Editing a nanobody against a bacterial oxidoreductase

The target is an oxidoreductase from a Rhodospirillaceae bacterium, or possibly one domain of it. Its sequence is: MTLIKDGAVADDAWTYLGDNDGPLGDRPVIIDFARWRSNDTDLAAHNGPLGIRMRSDQPPALIEPDLGRFDLVALEFPAIADGRSYSHARILRDRYGFRKDLRAVGDVIEDQMFFMARSGINEFELAEDRDTARAIAALSDFSVAYQAASDDLTPAYKLRHGSAID

The site is a mostly helical surface where aromatic side chains lie among arginines. The binder is a 121-residue nanobody, which starts as: QVQLVESGGGLVQAGGSLRLSCTASGYTGIFDTMAWYRQAPGKERELVAAIDKNGEANYADSVKGRFTISRDNTKNTVSLQMDSLKPEDTAVYYCNAFLIDIEGDSAYMFWGQGTQVTVSS

Folding the sequences together gives this model.
């Protein structure tokens, strides 16, 4: 698996833990929503970076009260035709104001990464058999546009129309 | 039923120009993104240009300065003006529309049938 973060290959500091895996320590760990709900002793004692992995059938409203604890939300795309996590990313960014990392996981392919990024996703787990260079190329102009659109962007048609060109 | 129909493809000599057009029917709202992809024989389909509902456009490096994407939200039409065409631009060009439906808790990607662009040297 190759991690792409903000348009570039990055080292992945996060460790995915199963529901019965322990101890967490203070290291950066990603847990499933079921483990978050169980609120076990190891989880309650963890003071390090915490991420949560949400299935596409687990809407972000389930974690909205707790978003302050998470440094990363991983959104599963279980199949190409499952569009729910695009909607969840937009809710997390626009409605809930989550400004930390959103990661796409599961069936992540180069052709869809542009649209994932426009939904607010900035991290992508790419399978080893995917073309990393092609994936980065697809994101190059988009990462600039998304960062500039931190909710105060003037609509692009107004900027282009205000110029002398035409 | 959302349907995307492309037009404007054909045969052109290197250095020439073509204008592709695509109209979406079966949806009266505004798509989040409309785009053009292309696929040459034996290659993966690649994003050529995209334009959001506010008119902000993005381009592949290989076409910057030569291609211009535009959209008309009132007609749900996206166009690609292709100037200074090269033989390597030869491909099937596909129209694409992307919609995030917050209320329906989903997103949709729609594809046209494709239109052939052939650039002879």

All the structures and effects on binding described here are computed predictions, and none has been measured in a laboratory. Residues are numbered sequentially along each chain, not by an antibody scheme.

At the start, the binder's CDR3 loop lies along the target helix bearing Tyr86, Ser87, His88, Arg90 and Ile91. CDR1, CDR2 and part of the framework gather around a second helix bearing Phe114, Phe115 and Arg118, and reach the target's Asp141 in a nearby loop. Each mutant is made from the working design, meaning the best so far, and compared with it.

The first mutant carries Asn54Asp in CDR2, where the asparagine only grazes the target's Tyr157. This variant is predicted to bind the target about equally well. The aspartate finds no lasting partner, so its charge probably counts for little at this edge of the site. The edit is not kept.

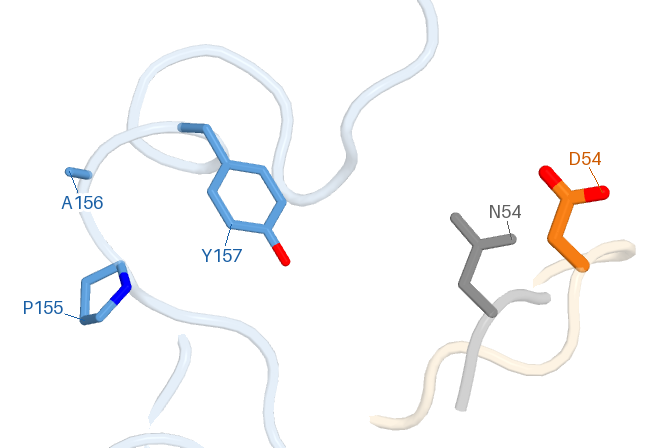
Asn54Asp is shown near the target's Pro155, Ala156 and Tyr157, with the old side chain gray, the new one orange and target residues blue. Dashes in these pictures mark polar contacts in a single prediction; only those that persist from model to model count as bonds in the text.

The next mutant pairs Asp52Tyr in CDR2 with Asp105Thr in CDR3. Asp52 lies against the target's Arg118 in a salt bridge, and Asp105 hydrogen-bonds to the target's His88. Once both edits are made, binding is expected to decrease relative to the working design. The tyrosine rests on the target's Phe114 and Arg118, while the threonine only brushes His88 and its neighbors. The binder shifts, and its Ser106 gains a backbone hydrogen bond to the target's Ser87. The lost polar bonds may outweigh these gains, though neither edit can be blamed alone.

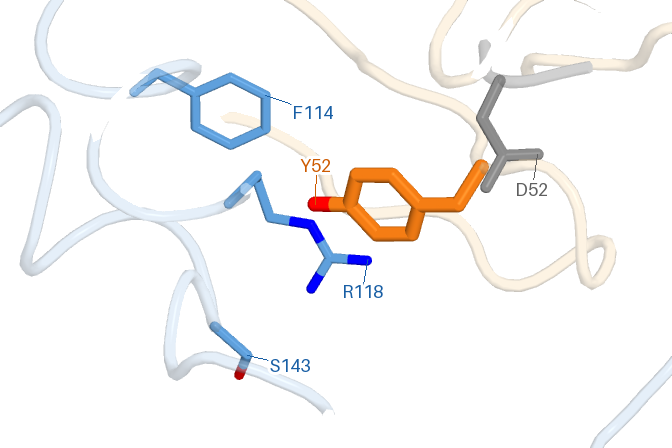
Asp52Tyr is shown with the target's Phe114, Arg118 and Ser143.

Gly55Met in CDR2 comes together with Phe98Glu in CDR3. Gly55 has no regular partner, whereas Phe98 sits against the target's Tyr86 and Phe115. With these edits, the predicted affinity falls sharply. The binder can no longer be placed reliably, so there are no new contacts to describe. A likely cause is the cost of burying a charged carboxylate against two aromatic rings, although the methionine may contribute.

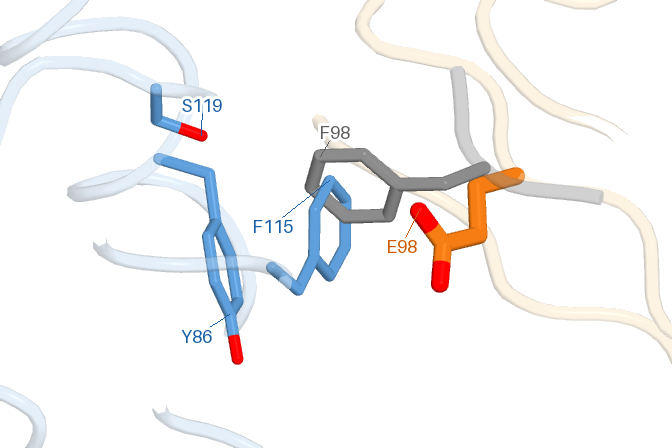
Phe98Glu is shown with the target's Tyr86, Phe115 and Ser119.

Asp101Val and Asp105Tyr both change CDR3, where Asp101 lightly touches the target's Ser87 and Asp105 holds the hydrogen bond to His88. This variant is predicted to bind worse. In a shifted pose, the valine still only skims Ser87, and the tyrosine trades the hydrogen bond for packing against the target's Pro59, His88 and Ile91. Removing two negative charges near an arginine-bearing helix may cost more than the added packing returns.

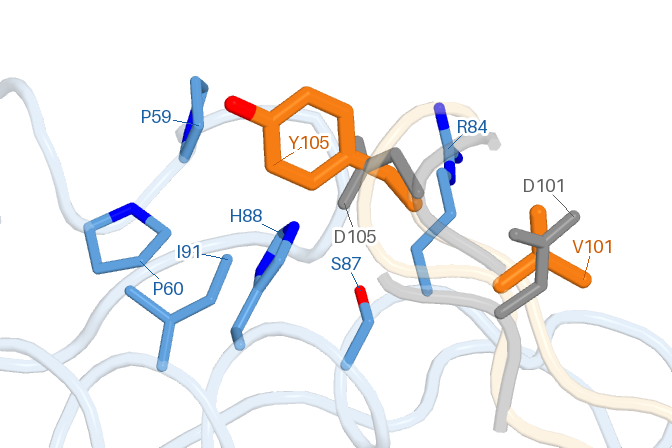
Asp105Tyr and Asp101Val are shown with target residues including Pro59, Ser87, His88 and Ile91.

Another mutant combines Gly55Tyr with Ile102Pro. Gly55 makes no steady contact, while Ile102 in CDR3 lies across the target's Ser87, Arg90 and Ile91. With the pair in place, binding is expected to weaken. The tyrosine finds nothing to hold, and the proline keeps only the contact with Ile91. The binder's Glu103 gains a salt bridge to the target's Arg95, but that may not make up for thinner packing and a more constrained backbone.

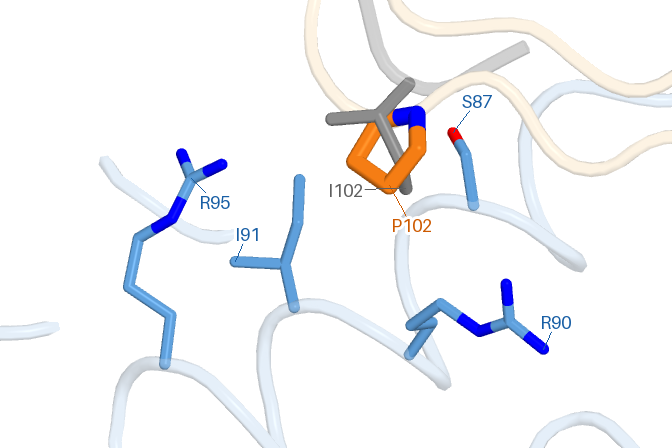
Ile102Pro is shown with the target's Ser87, Arg90, Ile91 and Arg95.

Asn54Met and Phe98Tyr revisit the asparagine near the target's Tyr157 and the ring that rests on its Tyr86 and Phe115. With these edits, the computed affinity falls steeply, and no dependable arrangement of the complex emerges. Tyrosine adds only a hydroxyl, but a snug, greasy pocket may offer that group neither room nor a partner. Position 54 tolerates aspartate, which makes Phe98Tyr the likelier cause without proving it.

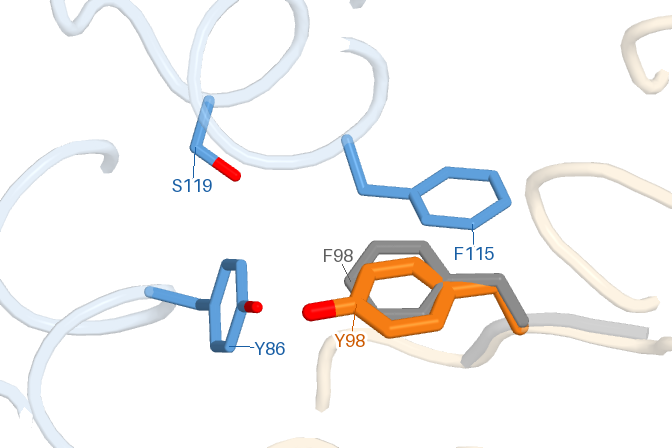
Phe98Tyr is shown with the target's Tyr86, Phe115 and Ser119.

Asp101Lys reverses the charge of the CDR3 residue that just reaches the target's Ser87. This variant binds the target worse, according to the prediction. The lysine touches Ser87 just as lightly, but the binder moves. Its Ile100 comes off the target's Arg90 and its Ile102 comes off Ser87, although its Lys53 also escapes the like charge of Arg90. A positive residue plausibly sits poorly near this positive helix, so even a peripheral side chain can disturb its neighbors' packing.

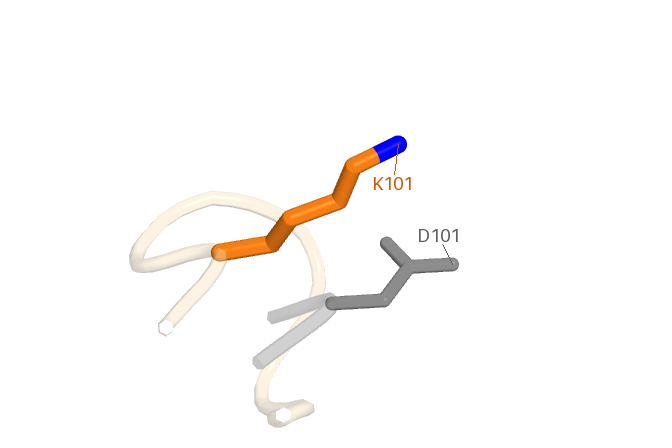
Asp101Lys is shown with no target residue close enough to be drawn.

Phe98Ile, made alone, puts a branched aliphatic side chain in place of the ring against the target's Tyr86 and Phe115. Once it is made, binding is expected to decrease greatly, and the binder's position becomes uncertain. Here the loss belongs to position 98 alone. Hydrophobicity is apparently not enough, and the pocket seems to need the reach and flat face of phenylalanine.

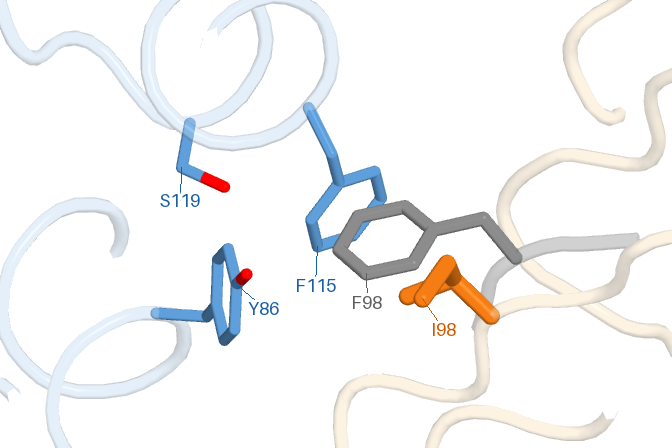
Phe98Ile is shown with the target's Tyr86, Phe115 and Ser119.

Asn58Ser shortens a CDR2 residue that leans on the target's Phe114 and Asp141. With this edit, the predicted affinity stays about where it was. The binder resettles with the serine against the target's Phe142, perhaps exchanging one modest interaction for another. The starting sequence is still the working design.

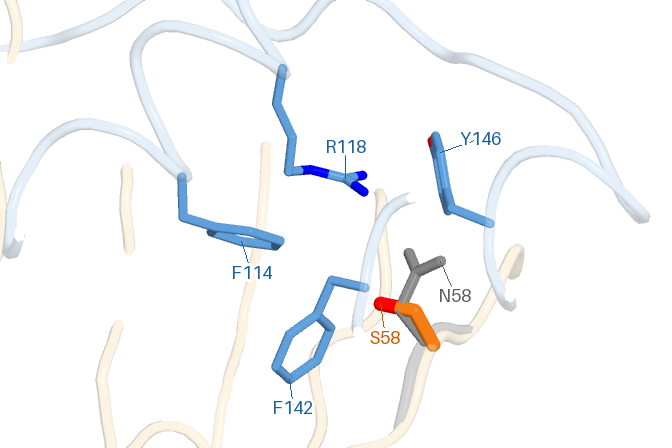
Asn58Ser is shown with the target's Phe114, Arg118, Phe142 and Tyr146, the old binder laid onto the new pose.

Thr33Ile changes a CDR1 residue that touches the target's Phe115 and hydrogen-bonds to its Arg118. This variant is predicted to bind better. Isoleucine gives up the hydrogen bond but presses against Phe114, Phe115 and Arg118 together. Elsewhere, the binder's Asn58 gains a hydrogen bond to the backbone of the target's Phe142, and the binder's Glu44 leaves the target's Arg134. Isoleucine keeps threonine's branched shape and adds nonpolar surface, which probably suits the two rings. This mutant becomes the working design.

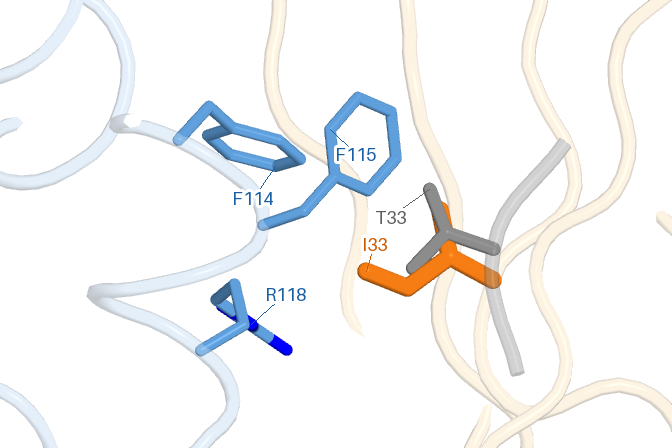
Thr33Ile is shown with the target's Phe114, Phe115 and Arg118.

Glu103Pro alters a CDR3 residue that has no stable target contact in the working design. Once proline is in place, binding is expected to decrease. Proline makes no lasting contact either, but the pose changes. The binder's Leu47 and Asn58 lose their hold on the target's Phe142, and the binder's Glu56 settles against it. Either a stiffer loop or the missing charge could be responsible, and the edit is dropped.

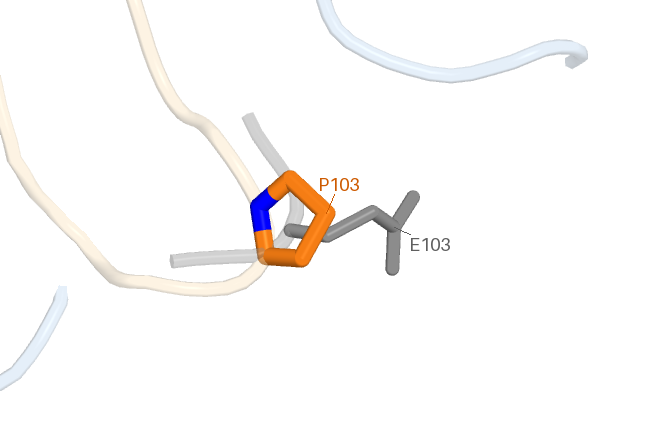
Glu103Pro is shown with the old binder laid onto the new pose and no target residue near enough to draw.

Glu103Leu replaces the same unpaired glutamate with a hydrophobic side chain. With leucine, the modelled affinity falls. The new residue has no steady partner, and the binder shifts so that its Asn58 meets the target's Tyr146. The contacts do not explain the loss. Both replacements remove a negative charge, however, so longer-range attraction to the target's arginines fits better than an effect peculiar to proline. Glu103 stays.

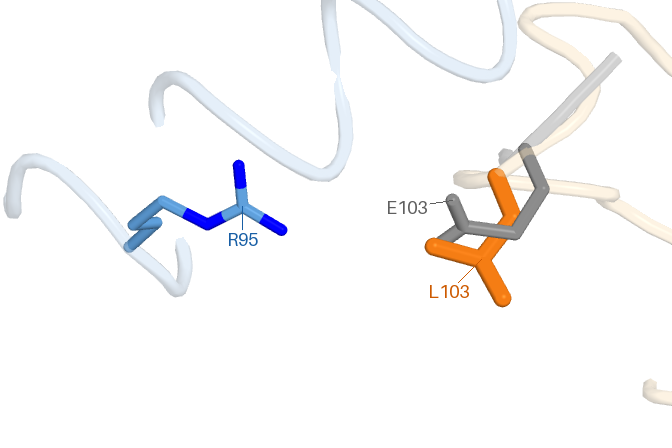
Glu103Leu is shown with the target's Arg95.

Phe98Ser and Ile102Lys change two nonpolar CDR3 residues, the first lying on the target's Tyr86 and Phe115 and the second on its Ser87, Arg90 and Ile91. This variant is predicted to bind far worse, and it yields no trustworthy pose. Serine would leave the aromatic pocket largely empty, and lysine would bring positive charge toward Arg90. Their effects cannot be separated, but every mutant lacking Phe98 fares similarly.

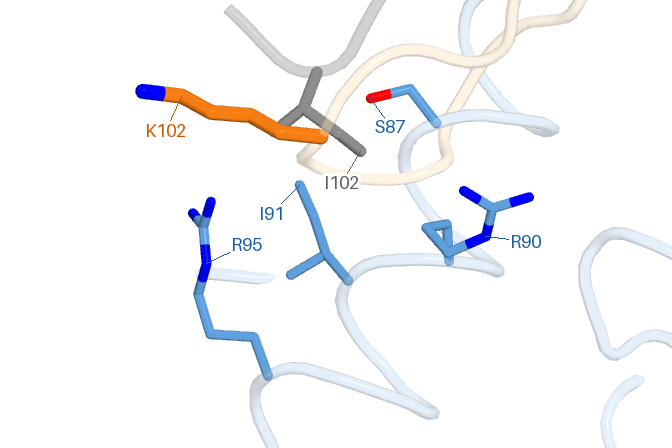
Ile102Lys is shown with the target's Ser87, Arg90, Ile91 and Arg95, the mutant laid onto the earlier design's pose.

Met109Phe changes a CDR3 residue that rests on the target's Phe115. Once it is made, binding is expected to increase relative to the working design. The phenylalanine reaches both Tyr86 and Phe115, the same target rings that the binder's Phe98 touches. As the pose adjusts, the binder's Leu47 and Asn58 release the target's Phe142, Asn58 meets the target's Phe114, and the binder's Lys64 forms a salt bridge with the target's Asp141. A rigid ring probably fills this aromatic corner better than flexible methionine. Met109Phe joins Thr33Ile in the working design.

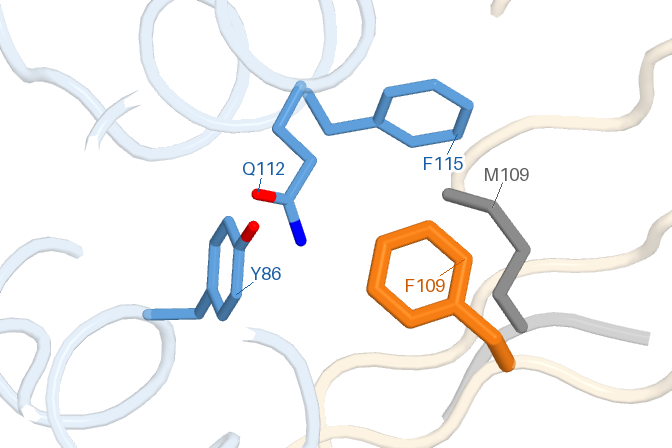
Met109Phe is shown with the target's Tyr86, Gln112 and Phe115.

Ala57Ile in CDR2 is paired with Ser106Asn in CDR3. Ala57 scarcely reaches the target's Asp141, and Ser106 only skims its Gly83, Arg84 and Ser87. With these edits, the predicted affinity rises. The isoleucine has only glancing contact with the target's Phe114, Asp141 and Phe142, whereas the asparagine hydrogen-bonds to the backbone of Gly83 and Arg84 and lies against Arg84. The binder's Glu56 also comes to rest on the target's Arg118. The longer amide's hydrogen bonds are the most visible explanation, but neither edit is tested alone. Both are kept.

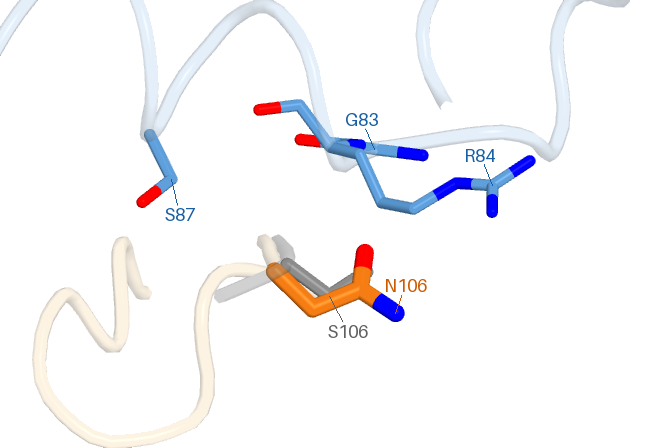
Ser106Asn is shown with the target's Gly83, Arg84 and Ser87.

The best design overall carries Thr33Ile, Ala57Ile, Ser106Asn and Met109Phe. It is predicted to bind far better than the start, and its interface is modelled with confidence. Its sequence is: QVQLVESGGGLVQAGGSLRLSCTASGYTGIFDIMAWYRQAPGKERELVAAIDKNGEINYADSVKGRFTISRDNTKNTVSLQMDSLKPEDTAVYYCNAFLIDIEGDNAYFFWGQGTQVTVSS

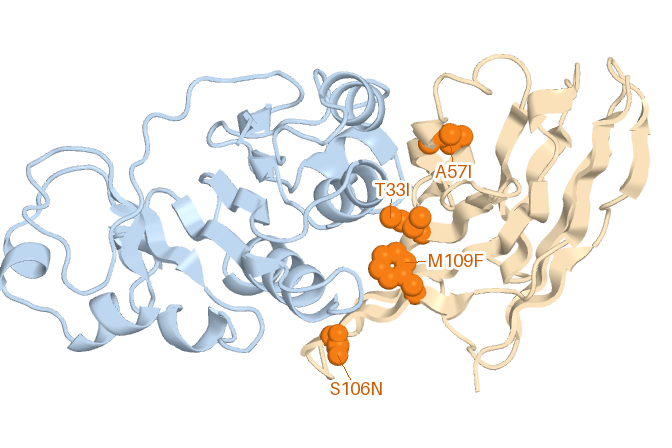
The whole final complex is shown with the target pale blue, the binder pale orange and the side chains that differ from the start as orange spheres.

The predictions favor a binder that covers the target's Tyr86, Phe114 and Phe115 with well-fitted nonpolar side chains, namely phenylalanine at positions 98 and 109 and isoleucine at 33. Position 98 appears the least forgiving, since even isoleucine there brings a large predicted loss. The binder's Ile100 and Ile102 extend the packing along the helix around the target's Arg90.

Around that core, the predictions favor acidic and hydrogen-bonding groups. In the final design, the binder's Asp32, Asp52 and Glu103 form salt bridges with the target's Arg90, Arg118 and Arg95, respectively. Its Asp105, its Asn106 and the backbone of its Ala107 make hydrogen bonds along the target's stretch from Gly83 to His88. Binder positions 54 and 58 accept small polar changes with little effect. The edits to avoid are those that replace Phe98, remove or reverse the negative charges of CDR3, or put proline into that loop. Trading a polar bond for a bulky ring also looks unfavorable, though that evidence comes only from paired edits.